# Antibody loops against a rat S100 protein

A methionine flanked by glutamates along a helix marked this site on a rat S100 calcium-binding protein. The binder was an antibody Fv with heavy (HC) and light (LC) chains. Structures and changes in binding alike came from computational prediction, not laboratory measurement.

Target: MAQNLTSTEQEIMELLMILQEFSVKKIDKLDVQEVKRLFREELPNFLKAMDEATKNKILNDKGKEMPFDEIWDMIGRMALEYRKKNSNALKD

Starting design: VH: QVQLVQSGAEVKKPGASVKVSCKVSGYSITGLDTHWVRQAPGKGLEWMGGFFPYYDVAIYAQKFQGRVTMTEDTSTDTAYMELSSLRSEDTAVYYCATRDISQKGGARLDPWGRGTLVTVSS VL: QSALTQPPSASGSPGQSVTISCTGTSSDVRSLRYVSWYQQHPGKAPKLMIYEVSKRASGVPDRFSGSKSGNTASLTVSGLQAEDEADYYCSSSTPSGSRVVFGTGTKVTVL

In silico complex, binder last:
Amino acid sequence: MAQNLTSTEQEIMELLMILQEFSVKKIDKLDVQEVKRLFREELPNFLKAMDEATKNKILNDKGKEMPFDEIWDMIGRMALEYRKKNSNALKD
Amino acid sequence: QVQLVQSGAEVKKPGASVKVSCKVSGYSITGLDTHWVRQAPGKGLEWMGGFFPYYDVAIYAQKFQGRVTMTEDTSTDTAYMELSSLRSEDTAVYYCATRDISQKGGARLDPWGRGTLVTVSS
Amino acid sequence: QSALTQPPSASGSPGQSVTISCTGTSSDVRSLRYVSWYQQHPGKAPKLMIYEVSKRASGVPDRFSGSKSGNTASLTVSGLQAEDEADYYCSSSTPSGSRVVFGTGTKVTVL
Repeated sequence: MAQNLTSTEQEIMELLMILQEFSVKKIDKLDVQEVKRLFREELPNFLKAMDEATKNKILNDKGKEMPFDEIWDMIGRMALEYRKKNSNALKD
Repeated sequence: QVQLVQSGAEVKKPGASVKVSCKVSGYSITGLDTHWVRQAPGKGLEWMGGFFPYYDVAIYAQKFQGRVTMTEDTSTDTAYMELSSLRSEDTAVYYCATRDISQKGGARLDPWGRGTLVTVSS
Repeated sequence: QSALTQPPSASGSPGQSVTISCTGTSSDVRSLRYVSWYQQHPGKAPKLMIYEVSKRASGVPDRFSGSKSGNTASLTVSGLQAEDEADYYCSSSTPSGSRVVFGTGTKVTVL
């Protein structure tokens, strides 16, 4: 039954739908170039907040395909890193 | 060529429900995101939500959450929008409009149905 | 503000140009990431004219052009013809189309 999602669940499904929009031919995964485009276009502030070593490791692993569960983990980590680096900006 | 045929005009009393249909021909409905947009007389376009068959999910605009249900019958290639607890301000033309799921780049709705007038009066 | 802001009207003489603005915000679906423009003649359904800010839909003449700068998208109709007299709506959406917002609409009159 497609109806009965809470507002929070609907938001999560919308994020999943955005991830899939960046796949050219794949289902539930993106290659590195597609992930780069996703981060640049949809998550630029999170991308900017990533440390350079982590960013280089992810963005230079050419040929890798990332399933959505790996991308979910990465987005969650990016959000926490953004929060950590910007905590003084959020205090007032 | 995708063609959308909507059900006919309806007159309803406040508190009733209405179910508008949108039959797709020339294409499988499973290849389309079907959106519902309404337009009150003399007013602008208002997005109500859509059904996204690849994900088997309906996404509703917050204003209509709890009053609207969007479903599809793939055996007849027909989309449905049901709006409950009708009020006079729900008087509008209700359009279905589609996006081919192979097309990227946001909501680019083409084609549109001709619209279904729903009049809510006491 | 739930709708994108458009001027209520715009006008021009045949052969002239008219530009319609569509102003969003810097956040949420109104941030003008995926902009479409629709033409609607009286009593008719909307017709897609422009998508992805500046791409013309099939069969739309090149005198219709779209652009964006900052939080404002624009539709320019050059070489105005009588049939261009209509209402015009912008829209903004998320990449998947799971969120869509329309502009307030602009009536274009050809003098």

Numbering runs sequentially along each chain, and residues without an HC or LC label belong to the target. Initially, HC Phe52, HC Tyr55 and HC Ile59 gathered around the methionine, Met17, while binder arginines paired with Glu14, Glu21 and Glu42. Each candidate was built on, and compared with, the best design so far, called the working design.

## The periphery and the Glu42 edge

The first candidate combined HC p.Leu109Ile and LC p.Ser31Asp, at positions without steady target contact. The pair was predicted to be tolerated, and the working design stayed as it was. Neither new side chain engaged the target, which probably explained the indifference.

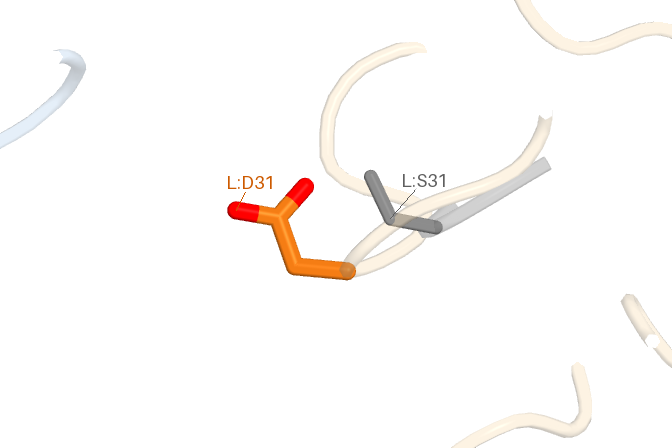
LC p.Ser31Asp, with the old side chain gray and the new orange; target residues are blue in close-ups, though none is near enough here. Each close-up shows one of several predicted models, with close polar atoms joined by dashes; the text follows the consensus of the predictions, so the two can differ.

HC p.Phe52Trp enlarged a ring lying on Met17, while LC p.Arg33Asn replaced a salt-bridge partner of Glu42. Predicted affinity hardly moved, and neither change was kept. The tryptophan still covered Met17, suggesting room for a larger aromatic. The asparagine only grazed Glu41, but LC Tyr34 gained a possibly compensating hydrogen bond to it.

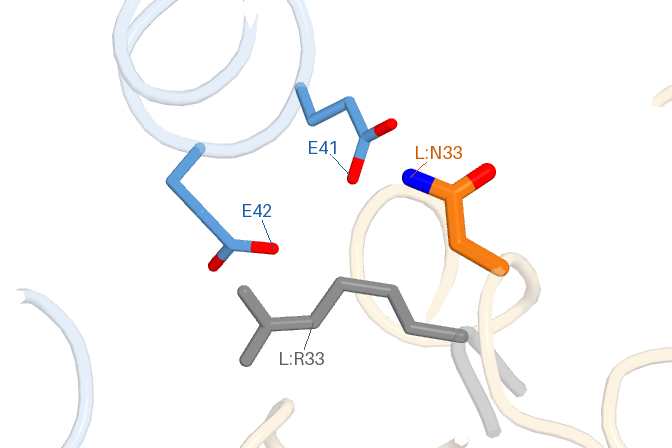
LC p.Arg33Asn beside target Glu41 and Glu42.

## Around Glu21 and the adjoining loop

Next came HC p.Lys104Tyr with LC p.Ser96Met. The lysine had rested on Glu21 and hydrogen-bonded to the Ser23 backbone, and the serine had touched Met17 and Glu21. This candidate scored far below the working design and could not be placed reliably on the target. Lost charge or added bulk may have been responsible.

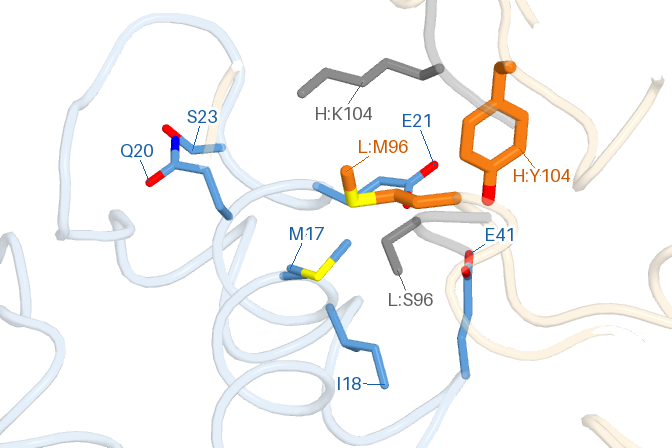
LC p.Ser96Met and HC p.Lys104Tyr among target residues including Met17, Glu21 and Ser23.

HC p.Lys104Arg altered the same lysine, alongside HC p.Val57Tyr at a contact with Leu5. Predicted affinity decreased sharply. No dependable binding arrangement emerged to explain why, although tyrosine may have been too large for the valine's place.

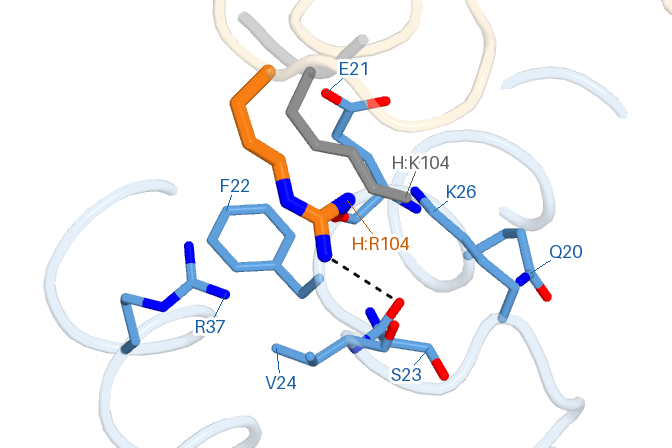
HC p.Lys104Arg near target Gln20 through Val24, Lys26 and Arg37.

HC p.Asp56Pro replaced a residue brushing Ala2, and HC p.Arg99Lys one forming a salt bridge with Glu21. Together they were predicted to be advantageous and entered the working design. Both new residues touched the target only lightly, but HC Tyr55 gained Leu16 and HC Val57 gained Met13 as some other contacts lapsed. Proline may have stiffened CDR-H2 against these hydrophobic residues, though neither change was tested alone.

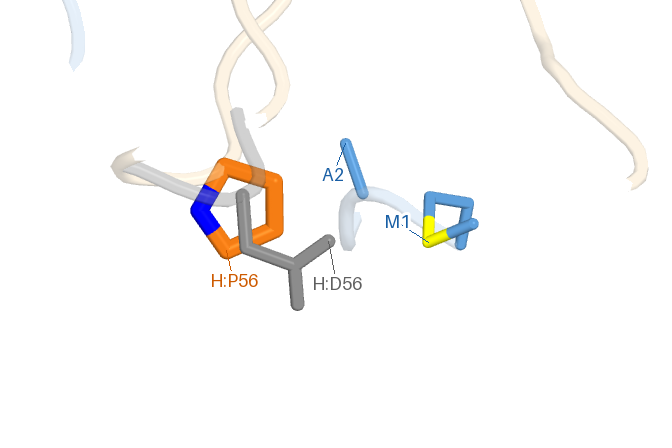
HC p.Asp56Pro beside target Met1 and Ala2.

LC p.Arg33Glu reversed a charge that had engaged Glu42 and the Glu41 backbone, while LC p.Thr94Arg lengthened a residue with no steady contact. The candidate scored about level with the working design and was set aside. The glutamate made no lasting contact, whereas the arginine bridged to Glu11 and Glu14, so gain and loss may have cancelled.

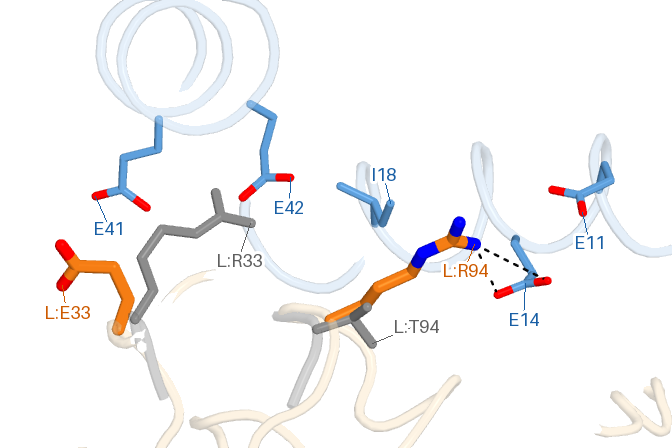
LC p.Arg33Glu and LC p.Thr94Arg with target Glu11, Glu14, Ile18, Glu41 and Glu42.

LC p.Thr94Arg was then paired with HC p.Lys104Arg, where lysine had touched Glu21 and bonded to the Gln20 and Ser23 backbones. Predicted affinity increased, and both were carried forward. LC Arg94 formed a salt bridge with Glu14. HC Arg104 hydrogen-bonded to the backbones of Glu21, Ser23 and Val24, despite lying against the like-charged Lys26. Arginine's multiple donors plausibly suited this loop, and its earlier setback now seemed more attributable to HC Tyr57.

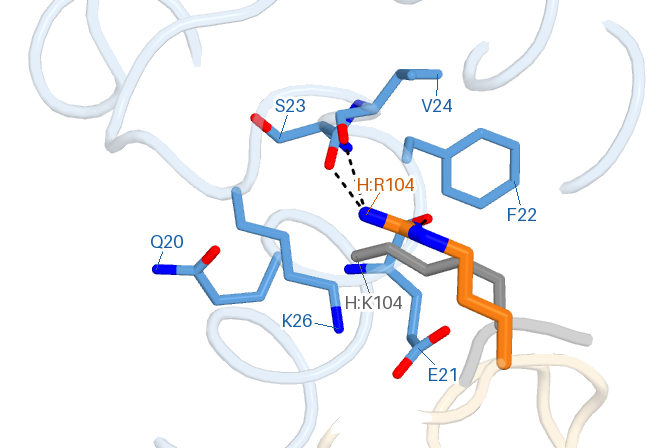
HC p.Lys104Arg against target Gln20 through Val24 and Lys26.

## The Met17 patch and its flanks

HC p.Tyr55Ser removed a ring spanning Met13, Leu16, Met17 and Gln20, and HC p.Arg104Lys restored lysine at the loop backbone. The combination was predicted to be severely damaging. Both replacements made only glancing contacts, suggesting that hydrophobic packing and hydrogen bonding had weakened together.

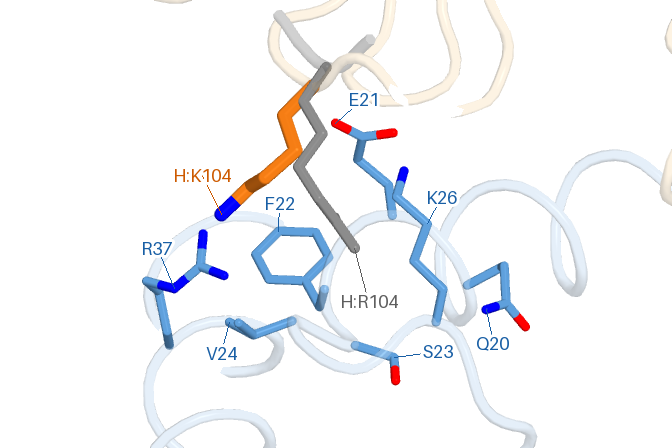
HC p.Arg104Lys near target Gln20 through Val24, Lys26 and Arg37.

Another candidate changed that ring through HC p.Tyr55Ala and added HC p.Tyr54Asn, where tyrosine had skimmed Gln20. It scored below the working design. The asparagine still skimmed Gln20, but the alanine retained only Met17. A methyl group was probably too small to cover the patch.

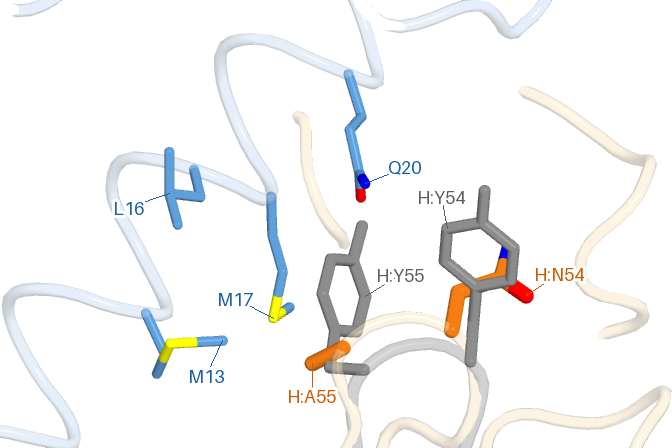
HC p.Tyr55Ala and HC p.Tyr54Asn with target Met13, Leu16, Met17 and Gln20.

HC p.Phe51Leu and HC p.Phe52Lys replaced rings resting on Ala2 and Met17, respectively. A large decrease in predicted affinity followed, and the binder's placement became uncertain. Putting a charge against methionine was a plausible cause, though the leucine could have contributed.

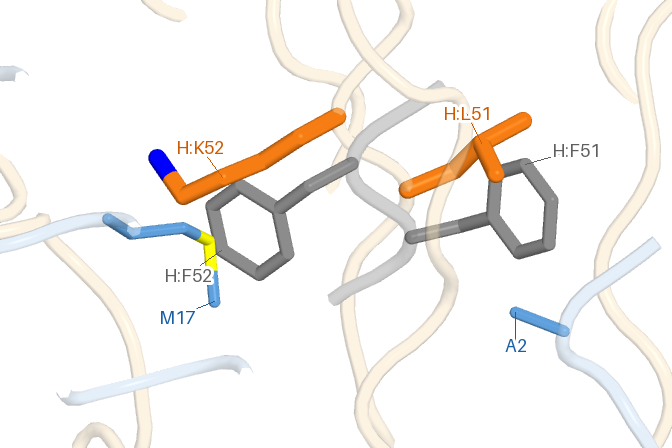
HC p.Phe52Lys and HC p.Phe51Leu with target Ala2 and Met17.

HC p.Ile59His altered a contact with Gln10, Glu14 and Met17, while HC p.Arg104Lys again exchanged the arginine holding the loop. This pair was predicted to be damaging. Histidine kept the same neighbors, but lysine did not bond to Val24, HC Ser102 lost its backbone bond to Lys26, and LC Arg99 lost its salt bridge with Glu14. Either change could have loosened these polar contacts.

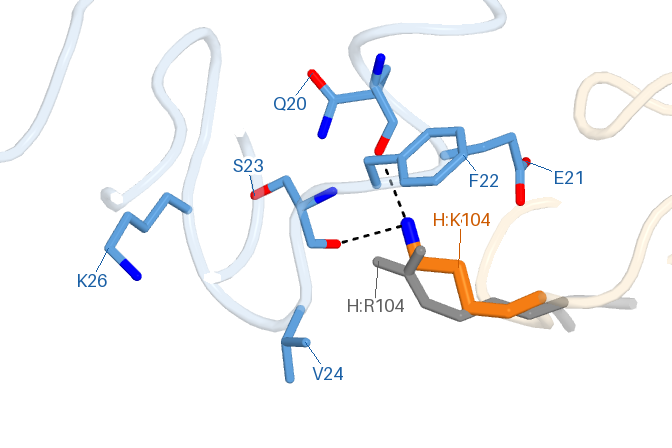
HC p.Arg104Lys beside target Gln20 through Val24 and Lys26.

HC p.Phe52Ile, at the Met17 contact, came with HC p.Tyr54Asn, at the fringe near Gln20. The result scored far below the working design. Isoleucine still touched Met17, but HC Ile59 no longer did, the asparagine had no steady partner, and bonds to Val24 and Lys26 disappeared. Given the tolerance of tryptophan, Met17 seemed to prefer an aromatic face, a common partner for methionine sulfur.

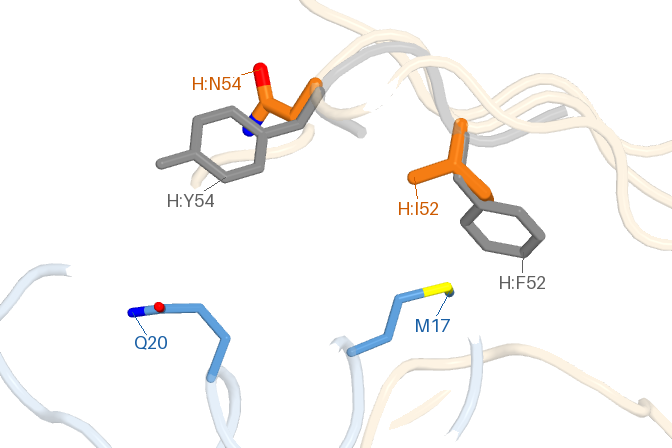
HC p.Phe52Ile and HC p.Tyr54Asn with target Met17 and Gln20.

HC p.Pro56Gly replaced a proline then without steady contact, and HC p.Arg104Gly removed the side chain bonded to the target loop. Predicted affinity decreased. The glycines merely brushed the amino terminus and Glu21, respectively, and HC Tyr55 lost Met13. Greater flexibility and missing hydrogen bonds may both have mattered.

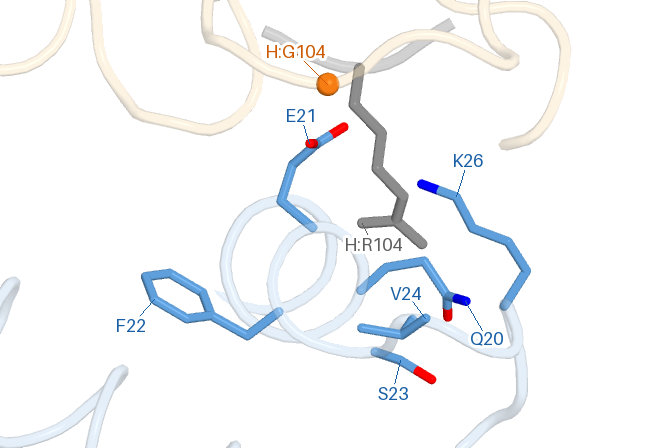
HC p.Arg104Gly opposite target Gln20 through Val24 and Lys26.

## Glu14 and its neighbors

HC p.Ser102Gln changed a residue whose backbone bonded to Lys26, and LC p.Arg94Lys changed a salt-bridge partner of Glu14. They were predicted to be tolerated, without a gain, and were not adopted. Both interactions survived, presumably because one relied on the main chain and the other on positive charge.

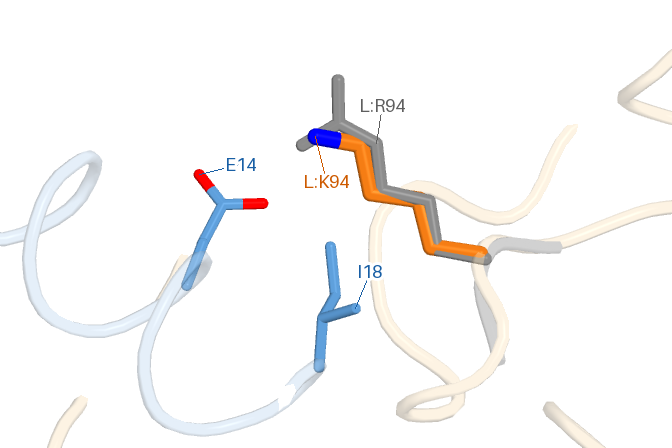
LC p.Arg94Lys beside target Glu14 and Ile18.

HC p.Ala58Asp placed an acid where alanine had grazed Gln10, while HC p.Ile59Val shortened the side chain lying across Gln10, Glu14 and Met17. Predicted affinity fell steeply, leaving no trustworthy arrangement to inspect. Repulsion from the acidic helix and reduced packing were both possible reasons.

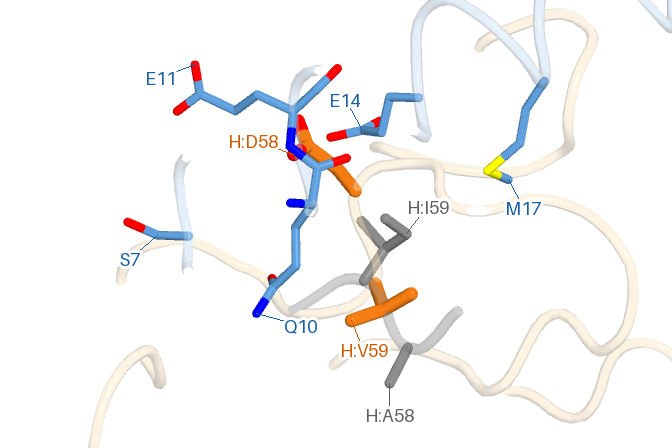
HC p.Ile59Val and HC p.Ala58Asp laid onto the earlier design's pose, with target Ser7, Gln10, Glu11, Glu14 and Met17.

In CDR-L3, LC p.Pro95Lys replaced a proline against Glu21, Phe22 and Glu42, and LC p.Ser98Asn a serine hydrogen-bonded to Glu14. This candidate scored above the working design and replaced it. The lysine lay against Glu21 and bonded to its backbone, while the asparagine kept the Glu14 bond and reached Met17. LC Arg30 gained a salt bridge with Glu42, although some HC contacts were lost. Added positive charge and a resettled loop may have suited this acidic surface.

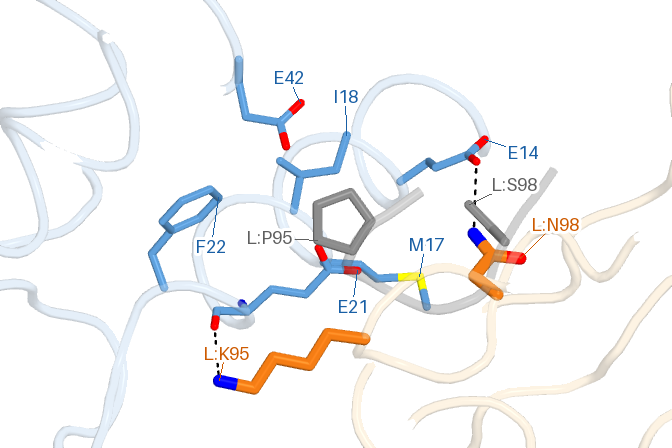
LC p.Pro95Lys and LC p.Ser98Asn among target residues including Glu14, Met17, Glu21 and Glu42.

HC p.Ala58Lys introduced a base at the faint Gln10 contact, and HC p.Ile59Gly removed a side chain now resting on Gln10 and Glu14. The changes were predicted to be highly damaging, and no reliable complex was obtained. Since opposite charges at HC position 58 had fared alike, shrinking HC Ile59 was a shared suspect, though a need for the small HC Ala58 was equally possible.

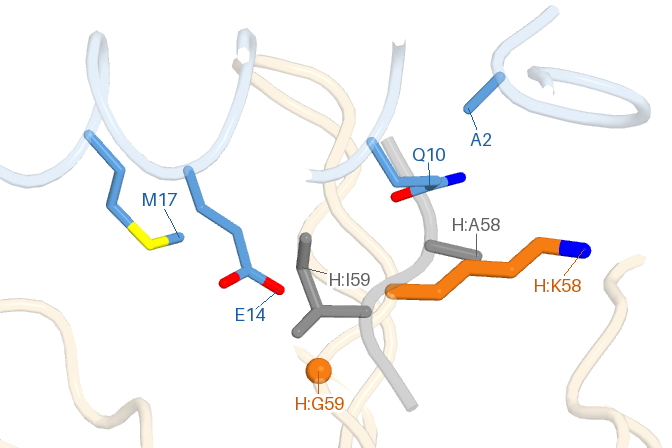
HC p.Ile59Gly and HC p.Ala58Lys with target Ala2, Gln10, Glu14 and Met17.

## The whole interface

The best design carried HC p.Asp56Pro, HC p.Arg99Lys, HC p.Lys104Arg, LC p.Thr94Arg, LC p.Pro95Lys and LC p.Ser98Asn. It scored far above the start, and its interface was predicted with moderate confidence.

Final design: VH: QVQLVQSGAEVKKPGASVKVSCKVSGYSITGLDTHWVRQAPGKGLEWMGGFFPYYPVAIYAQKFQGRVTMTEDTSTDTAYMELSSLRSEDTAVYYCATKDISQRGGARLDPWGRGTLVTVSS VL: QSALTQPPSASGSPGQSVTISCTGTSSDVRSLRYVSWYQQHPGKAPKLMIYEVSKRASGVPDRFSGSKSGNTASLTVSGLQAEDEADYYCSSSRKSGNRVVFGTGTKVTVL

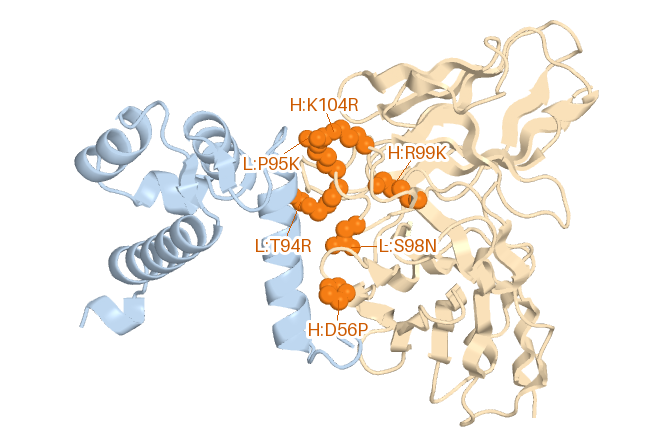
The final complex, with the target pale blue, the binder pale orange and side chains differing from the start as orange spheres.

Because changes always came in pairs, preferences at single positions remained inferences. Over Met13, Leu16 and Met17, the predictions favored aromatic cover from HC Phe52 and HC Tyr55, supported by HC Pro56, a compact HC Val57, and HC Ile59 beside a small HC Ala58. At the target loop around Val24, they favored HC Arg104 as a donor to the backbone.

Facing Glu14, Glu21, Glu41 and Glu42, they favored basic side chains at LC positions 30, 33, 94, 95 and 99, with LC Ser96 and LC Asn98 supplying hydrogen bonds, although LC position 33 appeared forgiving. They argued against removing the rings over Met17, shrinking HC Ile59, enlarging HC Val57, or giving up the arginine at HC position 104.